Reshaping an antibody against a Spiroplasma KH domain protein

The target, a KH domain-containing protein from Spiroplasma: MYIDELTKLIEPLINKEDSILFYEIRQLPSLEQDIVNLLVMCHQEIFGHVVGKNGQVANSLRKLINLRSAIDYKKVNLTFELL

The starting antibody Fv: VH: EVQLQESGPSLVKPSQTLSLTCSVTGDEFYSTGGSWIRKFPGNKLEYMGYIVYDGDTYYHPSLKSRISITRDTSKNQYYLQLNSVTTEDTATYYCASALGVVWGAGTTVTVSS VL: DIVLTQSPATLSVTPGDSVSLSCRASQSIKDDLHWYQQKSHESPRLLIKYASTLMSGIPSRFSGSGSGTDFTLSINSVETEDFGMYFCQQLKSFPFTFGGGTKLEIK

The predicted pose of the binder on its target:
């Protein structure tokens, strides 16, 4: 559910043919049912577009996905790493 | 290119606290979460725990009472603190990305009197 | 905790031989298994993610197969730089445990 929503937010940032080959989103275990831990792994060449200078894009992605998750009474944590 | 580098003491006395730093470097790289993994003498690896960007942590059950992983996003660093060490904590300590795509070079820590 | 059992513990081969390394999980982990290589005085290097996906920059002589509980890392025509330790790691549930390793050494 939230992986699909996050994918919709990330795809416009990449501007690559076959963009799915450049990143992967995975859910990591959480100790609490209302917390969703998502790991976004990006190839080095798109990492700056997804995270942005000083993390500005990443923080906007966090705000947007949490607007969606608040409807379900959940919090989504986003962590960005290299693929 | 992202690089991880461990730093800290190579010798710690029993009962003391082991403190290590992982420095994350790379132009325009935004600091992320990370993990600590150690390799014992005899080639056994243990995933000690990880920290997500928001600061939430997940620790190996056998270490939960004495481990702390923290981070400072302004410095692009995260830290390991392991309290009350014994000789059984002698190992090479690595910082790494959560799923092991990127690893630091490792730092060997010996716990002895 | 999910236990990963690697076999054999040591595998002695001549360069040019083809080999298979086994990793078996104590319960199903689907395809949530990574393979790492670690040479002397180096950090681990991720070779294979998710049981069968070769990482960029890893030679095509390496391949991975399996799902569920039985996994295999294959090296077609071992080269001298391939000698060292090989570890599997499961990523299905925390803690993300490792196997005990297989040492690949020259005969």
């Amino acid at each position: 559910m939230y992986i699909d929503e996050l994918t919709k937010l990330i795809e416009p940032l990449i501007n690559k043919e076959d963009s799915i080959l450049f990143y992967e989103i995975r859910q990591l275990p959480s100790l609490e049912q209302d917390i969703v831990n998502l790991l976004v792994m990006c190839h080095q060449e798109i990492f700056g577009h997804v995270v942005g200078k000083n993390g500005q894009v990443a923080n906007s992605l966090r705000k947007l996905i949490n607007l969606r998750s608040a409807i379900d009474y959940k919090k989504v944590n986003l962590t960005f790493e290299l693929l | 290119e992202v690089q991880l580098q461990e730093s800290g003491p190579s010798l710690v006395k029993p009962s003391q606290t082991l403190s290590l730093t992982c420095s994350v470097t790379g132009d325009e790289f935004y600091s992320t979460g990370g993990s600590w993994i150690r390799k014992f003498p005899g080639n056994k690896l243990e995933y000690m725990g990880y920290i997500v960007y928001d600061g939430d942590t997940y620790y190996h059950p056998s270490l939960k009472s004495r481990i702390s992983i923290t981070r400072d996003t302004s410095k692009n660093q995260y830290y390991l603190q392991l309290n009350s060490v014994t000789t059984e904590d002698t190992a090479t300590y690595y910082c790494a990305s959560a799923l092991g795509v990127v690893w630091g070079a490792g730092t060997t820590v010996t716990v002895s009197s | 905790d999910i236990v990963l059992t690697q076999s054999p513990a040591t595998l002695s081969v001549t360069p040019g031989d083809s080999v298979s390394l086994s990793c078996r999980a104590s319960q199903s982990i689907k395809d949530d298994l990574h393979w790492y290589q670690q040479k002397s005085h180096e950090s681990p290097r991720l070779l294979i993610k998710y049981a069968s996906t070769l990482m960029s920059g890893i030679p095509s002589r390496f391949s991975g197969s399996g799902s569920g509980t039985d996994f295999t890392l294959s090296i077609n025509s071992v080269e001298t730089e391939d000698f060292g330790m090989y570890f599997c790691q499961q990523l299905k549930s925390f803690p993300f445990t490792f196997g005990g390793g297989t040492k690949l050494e020259i005969k």

The site spans the target's strands around Arg26 and Lys75 to Leu82, the loop carrying Pro29, and a helical patch including Arg62. Antibody residues are marked VH or VL and numbered sequentially along each chain. All structures and changes in binding here are predictions, not measurements. Each variant is built on, and compared with, the best design so far, called the incumbent.

Is tryptophan in place of VH Ser97 predicted to make the starting antibody less effective at binding?

Result: Yes, far less effective. This CDR-H3 serine only grazes the target's Glu81, and with tryptophan the complex cannot be modelled reliably. The large ring probably lacks room.

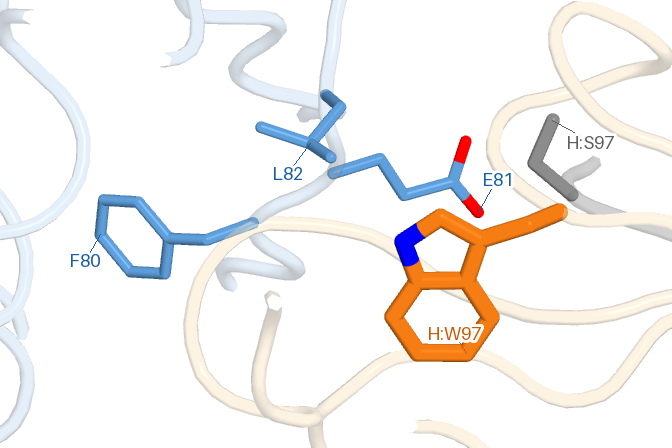
Tryptophan in place of VH Ser97, overlaid on the earlier pose near target Phe80, Glu81 and Leu82, with the old side chain gray, the new orange and the target blue. Here and below, any dashes link polar atoms that lie close in one sampled model; only those that persist from model to model count as bonds in the text.

Does the variant with asparagine in place of VH Thr32 show enhanced predicted affinity?

Result: No, diminished. In CDR-H1, the threonine hydrogen-bonds to the backbone of the target's Phe80. Asparagine yields no dependable pose, perhaps because its longer amide fits poorly against the strand.

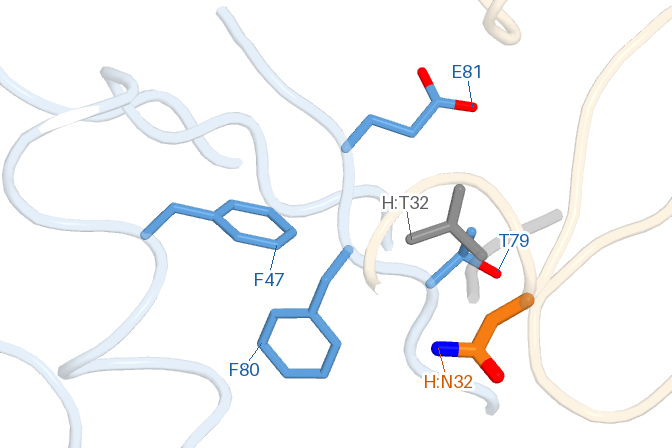
Asparagine in place of VH Thr32, overlaid on the earlier pose near target Thr79 and Phe80.

Would you expect serine in place of VH Thr32 to loosen the antibody's hold?

Result: No, the predicted hold is about the same. Serine loses the hydrogen bond and just brushes the target's Thr79 and Phe80, while VH Val52 gains contact with target Asn77. A compact side chain may matter more than that bond. The starting design remains the incumbent.

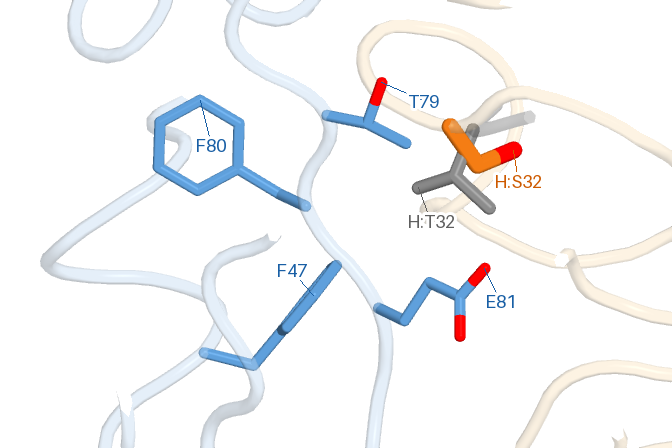
Serine in place of VH Thr32, near target Thr79 and Phe80.

Will the target be bound less tightly in the model with asparagine in place of VH Ser31 and tryptophan in place of VL Phe94?

Result: No, it is predicted to be bound far more tightly, and this variant becomes the incumbent. Neither residue at VH 31 makes steady contact. In CDR-L3, phenylalanine rests against the target's Pro29, while tryptophan only skims Pro29 and Leu31. The salt bridge to target Arg26 passes from VL Asp32 to VL Asp31, VL Lys49 reaches target Leu83, and VH Leu99 leaves target Leu39 and Met41. These contacts do not readily explain the gain, and neither mutation can be credited alone.

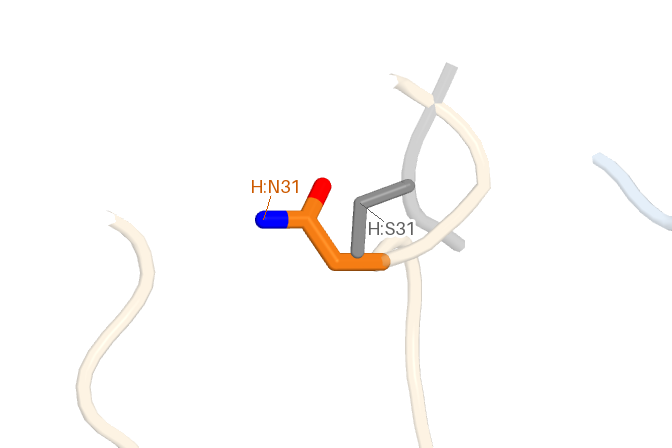
Asparagine in place of VH Ser31, with no target residue close enough to draw.

Would one anticipate weaker predicted binding with tyrosine in place of VH Phe29?

Result: No, comparable binding is predicted. Tyrosine keeps this CDR-H1 position's contact with the target's Val51 and extends it to Asn54 and Gly55. The extra contact brings no evident benefit, and phenylalanine stays.

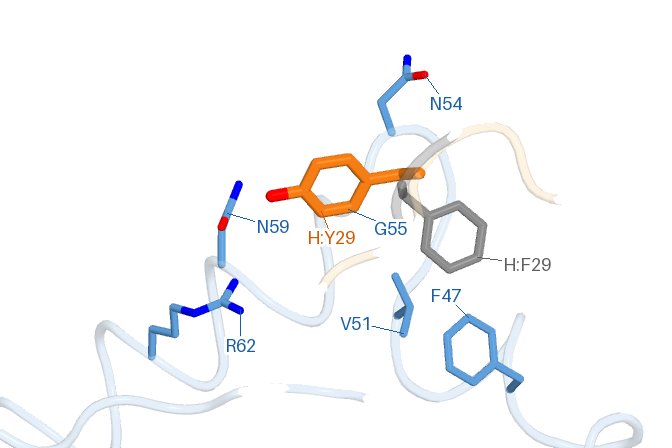
Tyrosine in place of VH Phe29, near target Val51, Asn54 and Gly55.

Can a variant with lysine in place of VH Ala98 and tyrosine in place of VL Trp94 be expected to out-bind the incumbent?

Result: No, it is predicted to fall far short. The alanine's backbone hydrogen-bonds to the target's Glu81, and the tryptophan lies lightly against target Pro29 and Leu31. The variant has no trustworthy pose. Lysine might crowd CDR-H3 despite the nearby acid, but either mutation could be responsible.

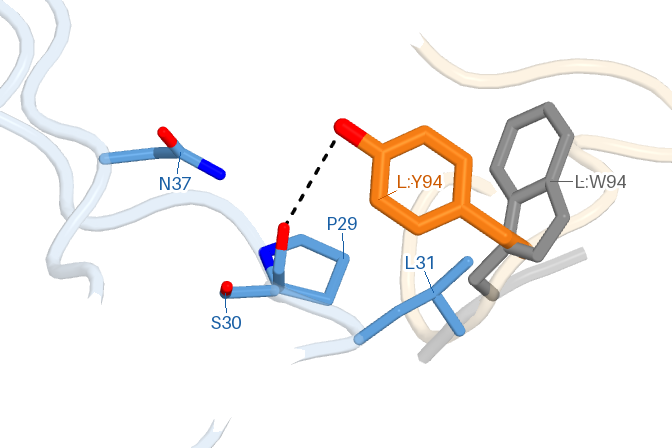
Tyrosine in place of VL Trp94, near target Pro29, Ser30 and Leu31.

Does tyrosine in place of VL Asp32 render the antibody less effective in the prediction?

Result: No, more effective, and it is carried forward. This CDR-L1 aspartate has had no steady partner since VL Asp31 took over the salt bridge. Tyrosine hydrogen-bonds to the backbone of the target's Gln27, plausibly putting an idle position to work. Elsewhere, VH Tyr53 bonds to target Asn59, VH Ser97 bonds to target Glu81, and VH Leu99 regains target Leu39.

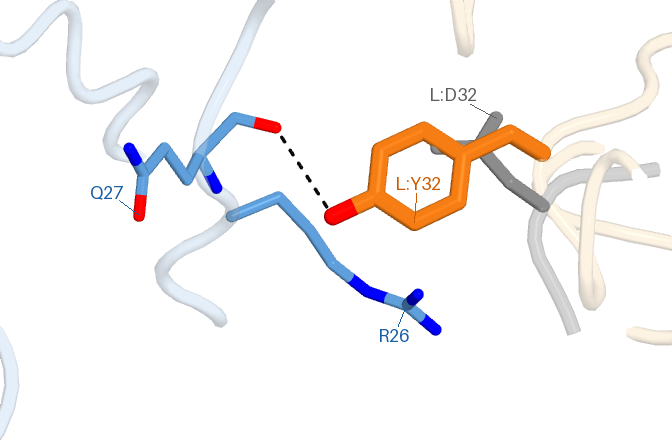
Tyrosine in place of VL Asp32, near target Arg26 and Gln27.

Is predicted affinity enhanced by leucine in place of VH Asp54 together with arginine in place of VH Asp56?

Result: No, greatly diminished. Both CDR-H2 aspartates form salt bridges with the target's Lys75, and VH Asp56 also hydrogen-bonds to target Asn77. No reliable complex emerges for the variant. Removing the acids and adding a positive charge beside a lysine is a likely cause, though the mutations cannot be separated.

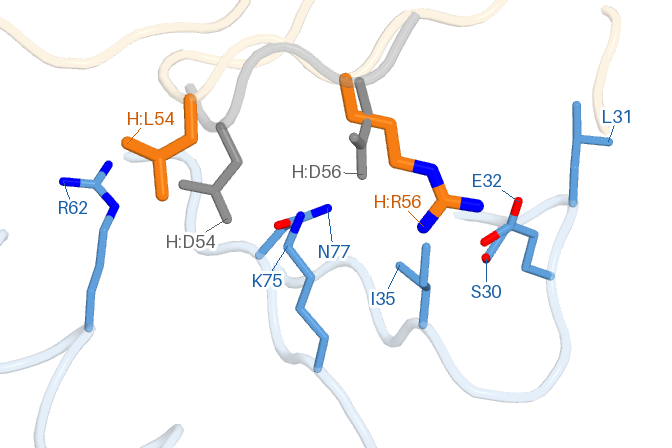
Leucine and arginine in place of VH Asp54 and Asp56, overlaid on the earlier pose near target Arg62, Lys75 and Asn77.

Would you expect phenylalanine in place of VH Tyr58 to loosen the hold on the target?

Result: Yes, the predicted hold loosens. The CDR-H2 ring still lies against the target's Ser30 and Leu31, but without the hydroxyl its hydrogen bond to target Asn37 disappears. A new bond from VH Asn31 to target Arg62 apparently does not compensate.

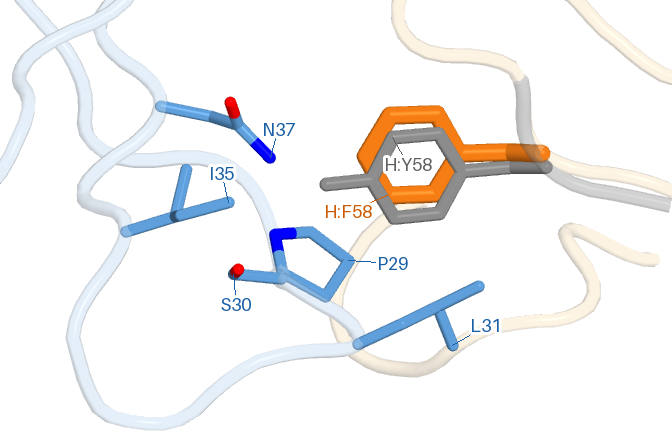
Phenylalanine in place of VH Tyr58, near target Ser30, Leu31 and Asn37.

Is the target predicted to be bound less tightly with serine in place of VH Thr32, now in the current incumbent?

Result: No, about equally tightly in the model. Here threonine hydrogen-bonds to the target's Thr79 and Phe80 and nestles against the latter, whereas serine makes only glancing contact. The lost contacts again cost surprisingly little. Threonine stays.

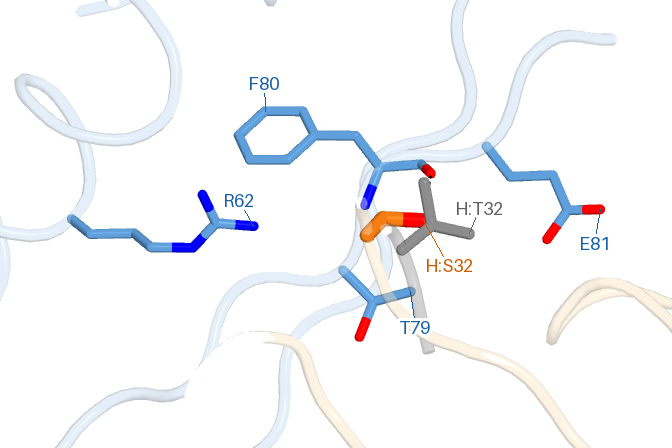
Serine in place of VH Thr32, near target Arg62, Thr79, Phe80 and Glu81.

Would one anticipate weaker predicted binding with arginine in place of VH Ser97?

Result: Yes, much weaker binding is predicted. Serine's hydrogen bond to the target's Glu81 gives way to simple contact, with no salt bridge. The antibody shifts, picking up contacts with target Leu28, Phe47 and Leu82, but VH Asp56 loses target Lys75 and VH Leu99 loses Glu81. As with tryptophan, bulk seems to be the problem.

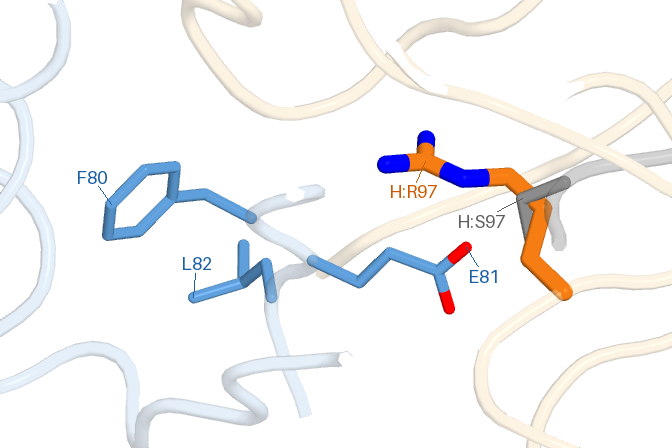
Arginine in place of VH Ser97, near target Phe80, Glu81 and Leu82.

Can a variant with serine in place of VH Asp56 and aspartate in place of VH Val101 be expected to out-bind the incumbent?

Result: No, it falls far short in the prediction, with no dependable pose. The original aspartate engages the target's Lys75 and Asn77, and the CDR-H3 valine sits against target Glu81 and Leu83. Serine cannot form a salt bridge, and the new aspartate could repel Glu81. Either or both may do the damage.

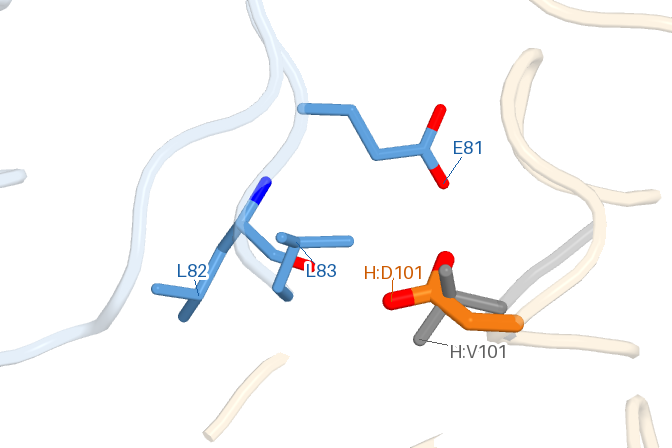
Aspartate in place of VH Val101, overlaid on the earlier pose near target Glu81, Leu82 and Leu83.

Is glutamate in place of VH Asp54 predicted to make the antibody less effective?

Result: No, more effective, giving a new incumbent. Aspartate shares the target's Lys75 with VH Asp56. Glutamate instead forms a salt bridge with target Arg62, hydrogen-bonds to the Leu78 backbone and lies against Asn77. VH Asn31 also bonds to Arg62. The extra methylene appears to give each acid its own positive partner.

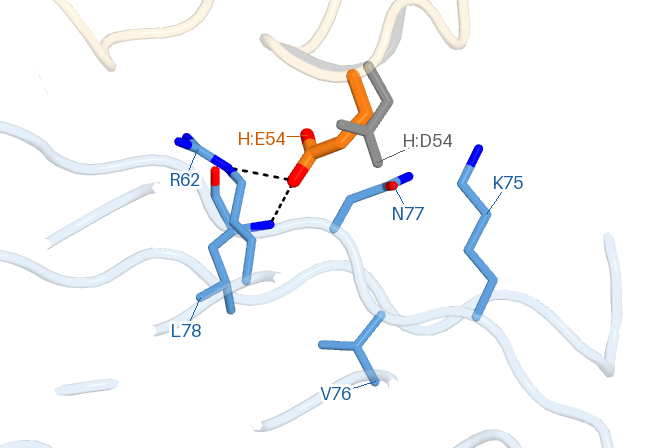
Glutamate in place of VH Asp54, near target Arg62, Lys75, Asn77 and Leu78.

Does the variant with valine in place of VH Tyr58 show enhanced computed affinity?

Result: No, diminished. Valine keeps the target's Leu31 but loses Ser30 and the Asn37 hydrogen bond. VH Tyr50 gains contacts with target Leu28 and Pro29, while VH Ser97 and Leu99 let go of target Glu81. Phenylalanine also lost the Asn37 bond, which suggests that tyrosine's hydroxyl matters.

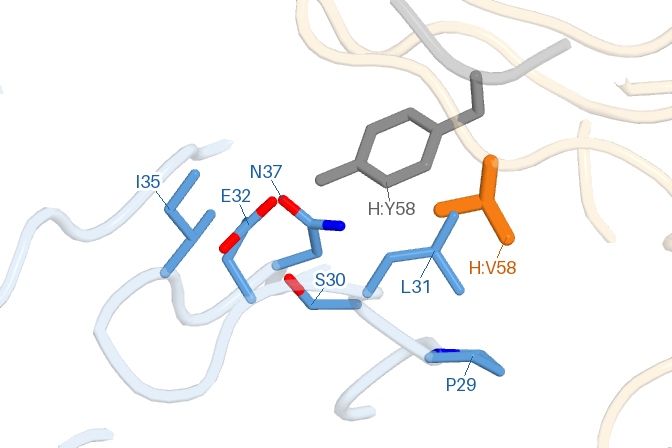
Valine in place of VH Tyr58, near target Ser30, Leu31 and Asn37.

Would you expect arginine in place of VL Ser93 to loosen the antibody's hold?

Result: No, the predicted hold is essentially unchanged. Both residues merely brush the target's Pro29 from CDR-L3, and the added charge finds no partner on the target. Serine stays.

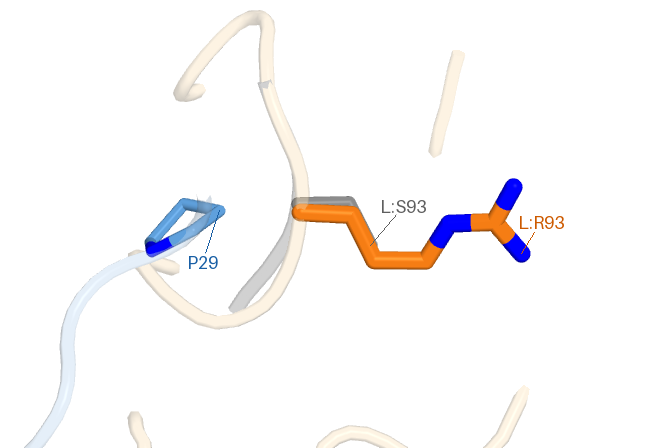
Arginine in place of VL Ser93, near target Pro29.

Is the target predicted to be bound less tightly with tyrosine in place of VL Phe96?

Result: No, about equally tightly in the model. Either CDR-L3 ring rests against the target's Pro29, and the hydroxyl adds no bond to the target. The incumbent stands.

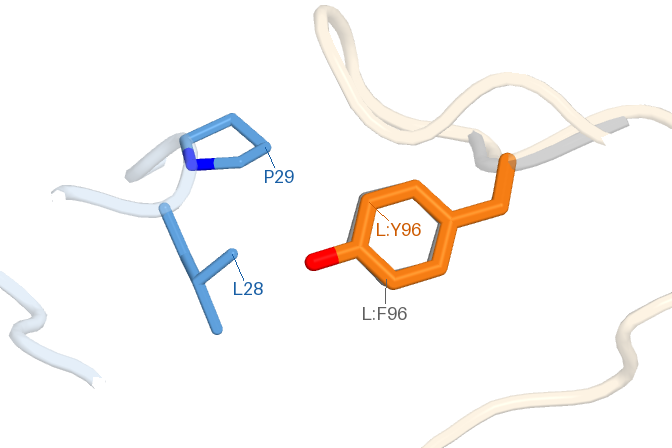
Tyrosine in place of VL Phe96, near target Leu28 and Pro29.

Would one anticipate weaker predicted binding with glycine in place of VL Phe96?

Result: No, comparable binding is predicted. Glycine gives up the target's Pro29, but VL Leu91 takes up contact with it, which may compensate. Other contacts reshuffle: VL Tyr32 loses its bond to target Gln27, and the backbone bond to target Glu81 from VH Ala98 gives way to one from VH Val101. The ring seems dispensable, but removing it gains nothing, so it stays.

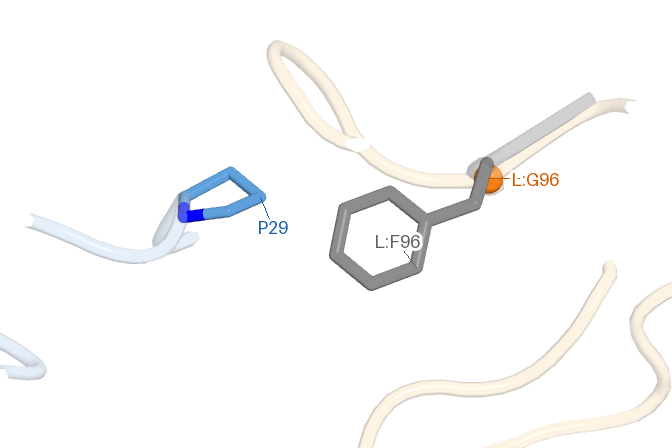
Glycine in place of VL Phe96, near target Pro29.

Can a variant with aspartate in place of VH Val52 and isoleucine in place of VL Asp31 be expected to out-bind the incumbent?

Result: No, it is predicted to fall far short. VH 52, in CDR-H2, moves from the target's Asn77 to Thr79. Isoleucine forfeits the salt bridge to target Arg26 and only grazes Ile20. The whole pose shifts, and although VL Tyr50 gains contacts, VH Glu54 and Asp56 lose their salt bridges. Those losses plausibly explain the drop, but it cannot be assigned to one mutation.

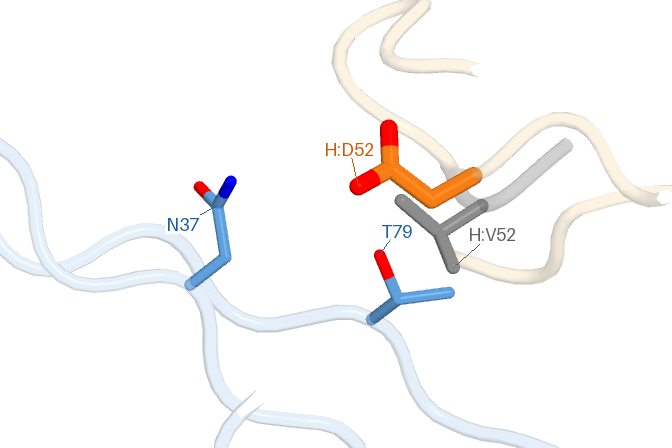
Aspartate in place of VH Val52, with the old antibody overlaid on the new pose near target Asn37 and Thr79.

The best design overall carries VH Asn31, VH Glu54, VL Tyr32 and VL Trp94. It is predicted to bind far better than the start, and its interface is modelled with confidence.

The final sequence: VH: EVQLQESGPSLVKPSQTLSLTCSVTGDEFYNTGGSWIRKFPGNKLEYMGYIVYEGDTYYHPSLKSRISITRDTSKNQYYLQLNSVTTEDTATYYCASALGVVWGAGTTVTVSS VL: DIVLTQSPATLSVTPGDSVSLSCRASQSIKDYLHWYQQKSHESPRLLIKYASTLMSGIPSRFSGSGSGTDFTLSINSVETEDFGMYFCQQLKSWPFTFGGGTKLEIK

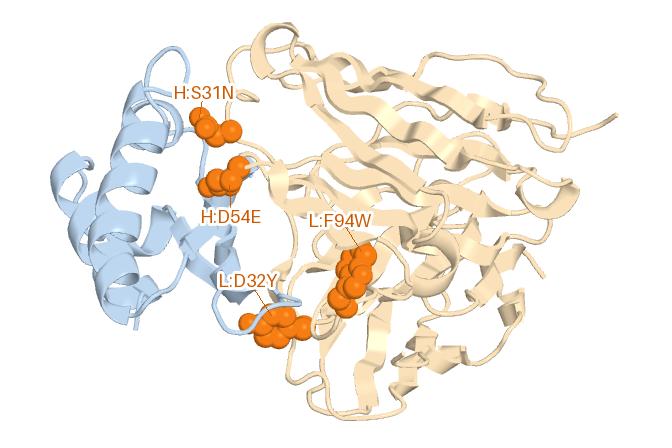
The final complex, with the target pale blue, the antibody pale orange and side chains that differ from the start as orange spheres.

Against this target, the predictions favor acids that reach its exposed positive charges: VH Glu54 for Arg62, VH Asp56 for Lys75 and VL Asp31 for Arg26. The evidence for the last two comes from paired mutations. The predictions also favor tyrosine at VH 58, bonding to target Asn37, and at VL 32, reaching the backbone of target Gln27. VH Asn31 and VL Trp94 are best kept together, and in the final model they meet target Arg62 and Phe80, and target Leu31, respectively.

Around the target's Thr79 to Glu81, the predictions favor small residues: threonine or serine at VH 32 and serine at VH 97. The neighboring VH Ala98, Leu99 and Val101 complete the grip on Glu81, with Leu99 also covering target Leu39 and Met41. VH 29, VL 93 and VL 96 tolerate the substitutions tried. What the predictions disfavor is bulk at VH 97, asparagine at VH 32, loss of the VH 58 hydroxyl, and combinations that remove the paired acids or add charge to CDR-H3.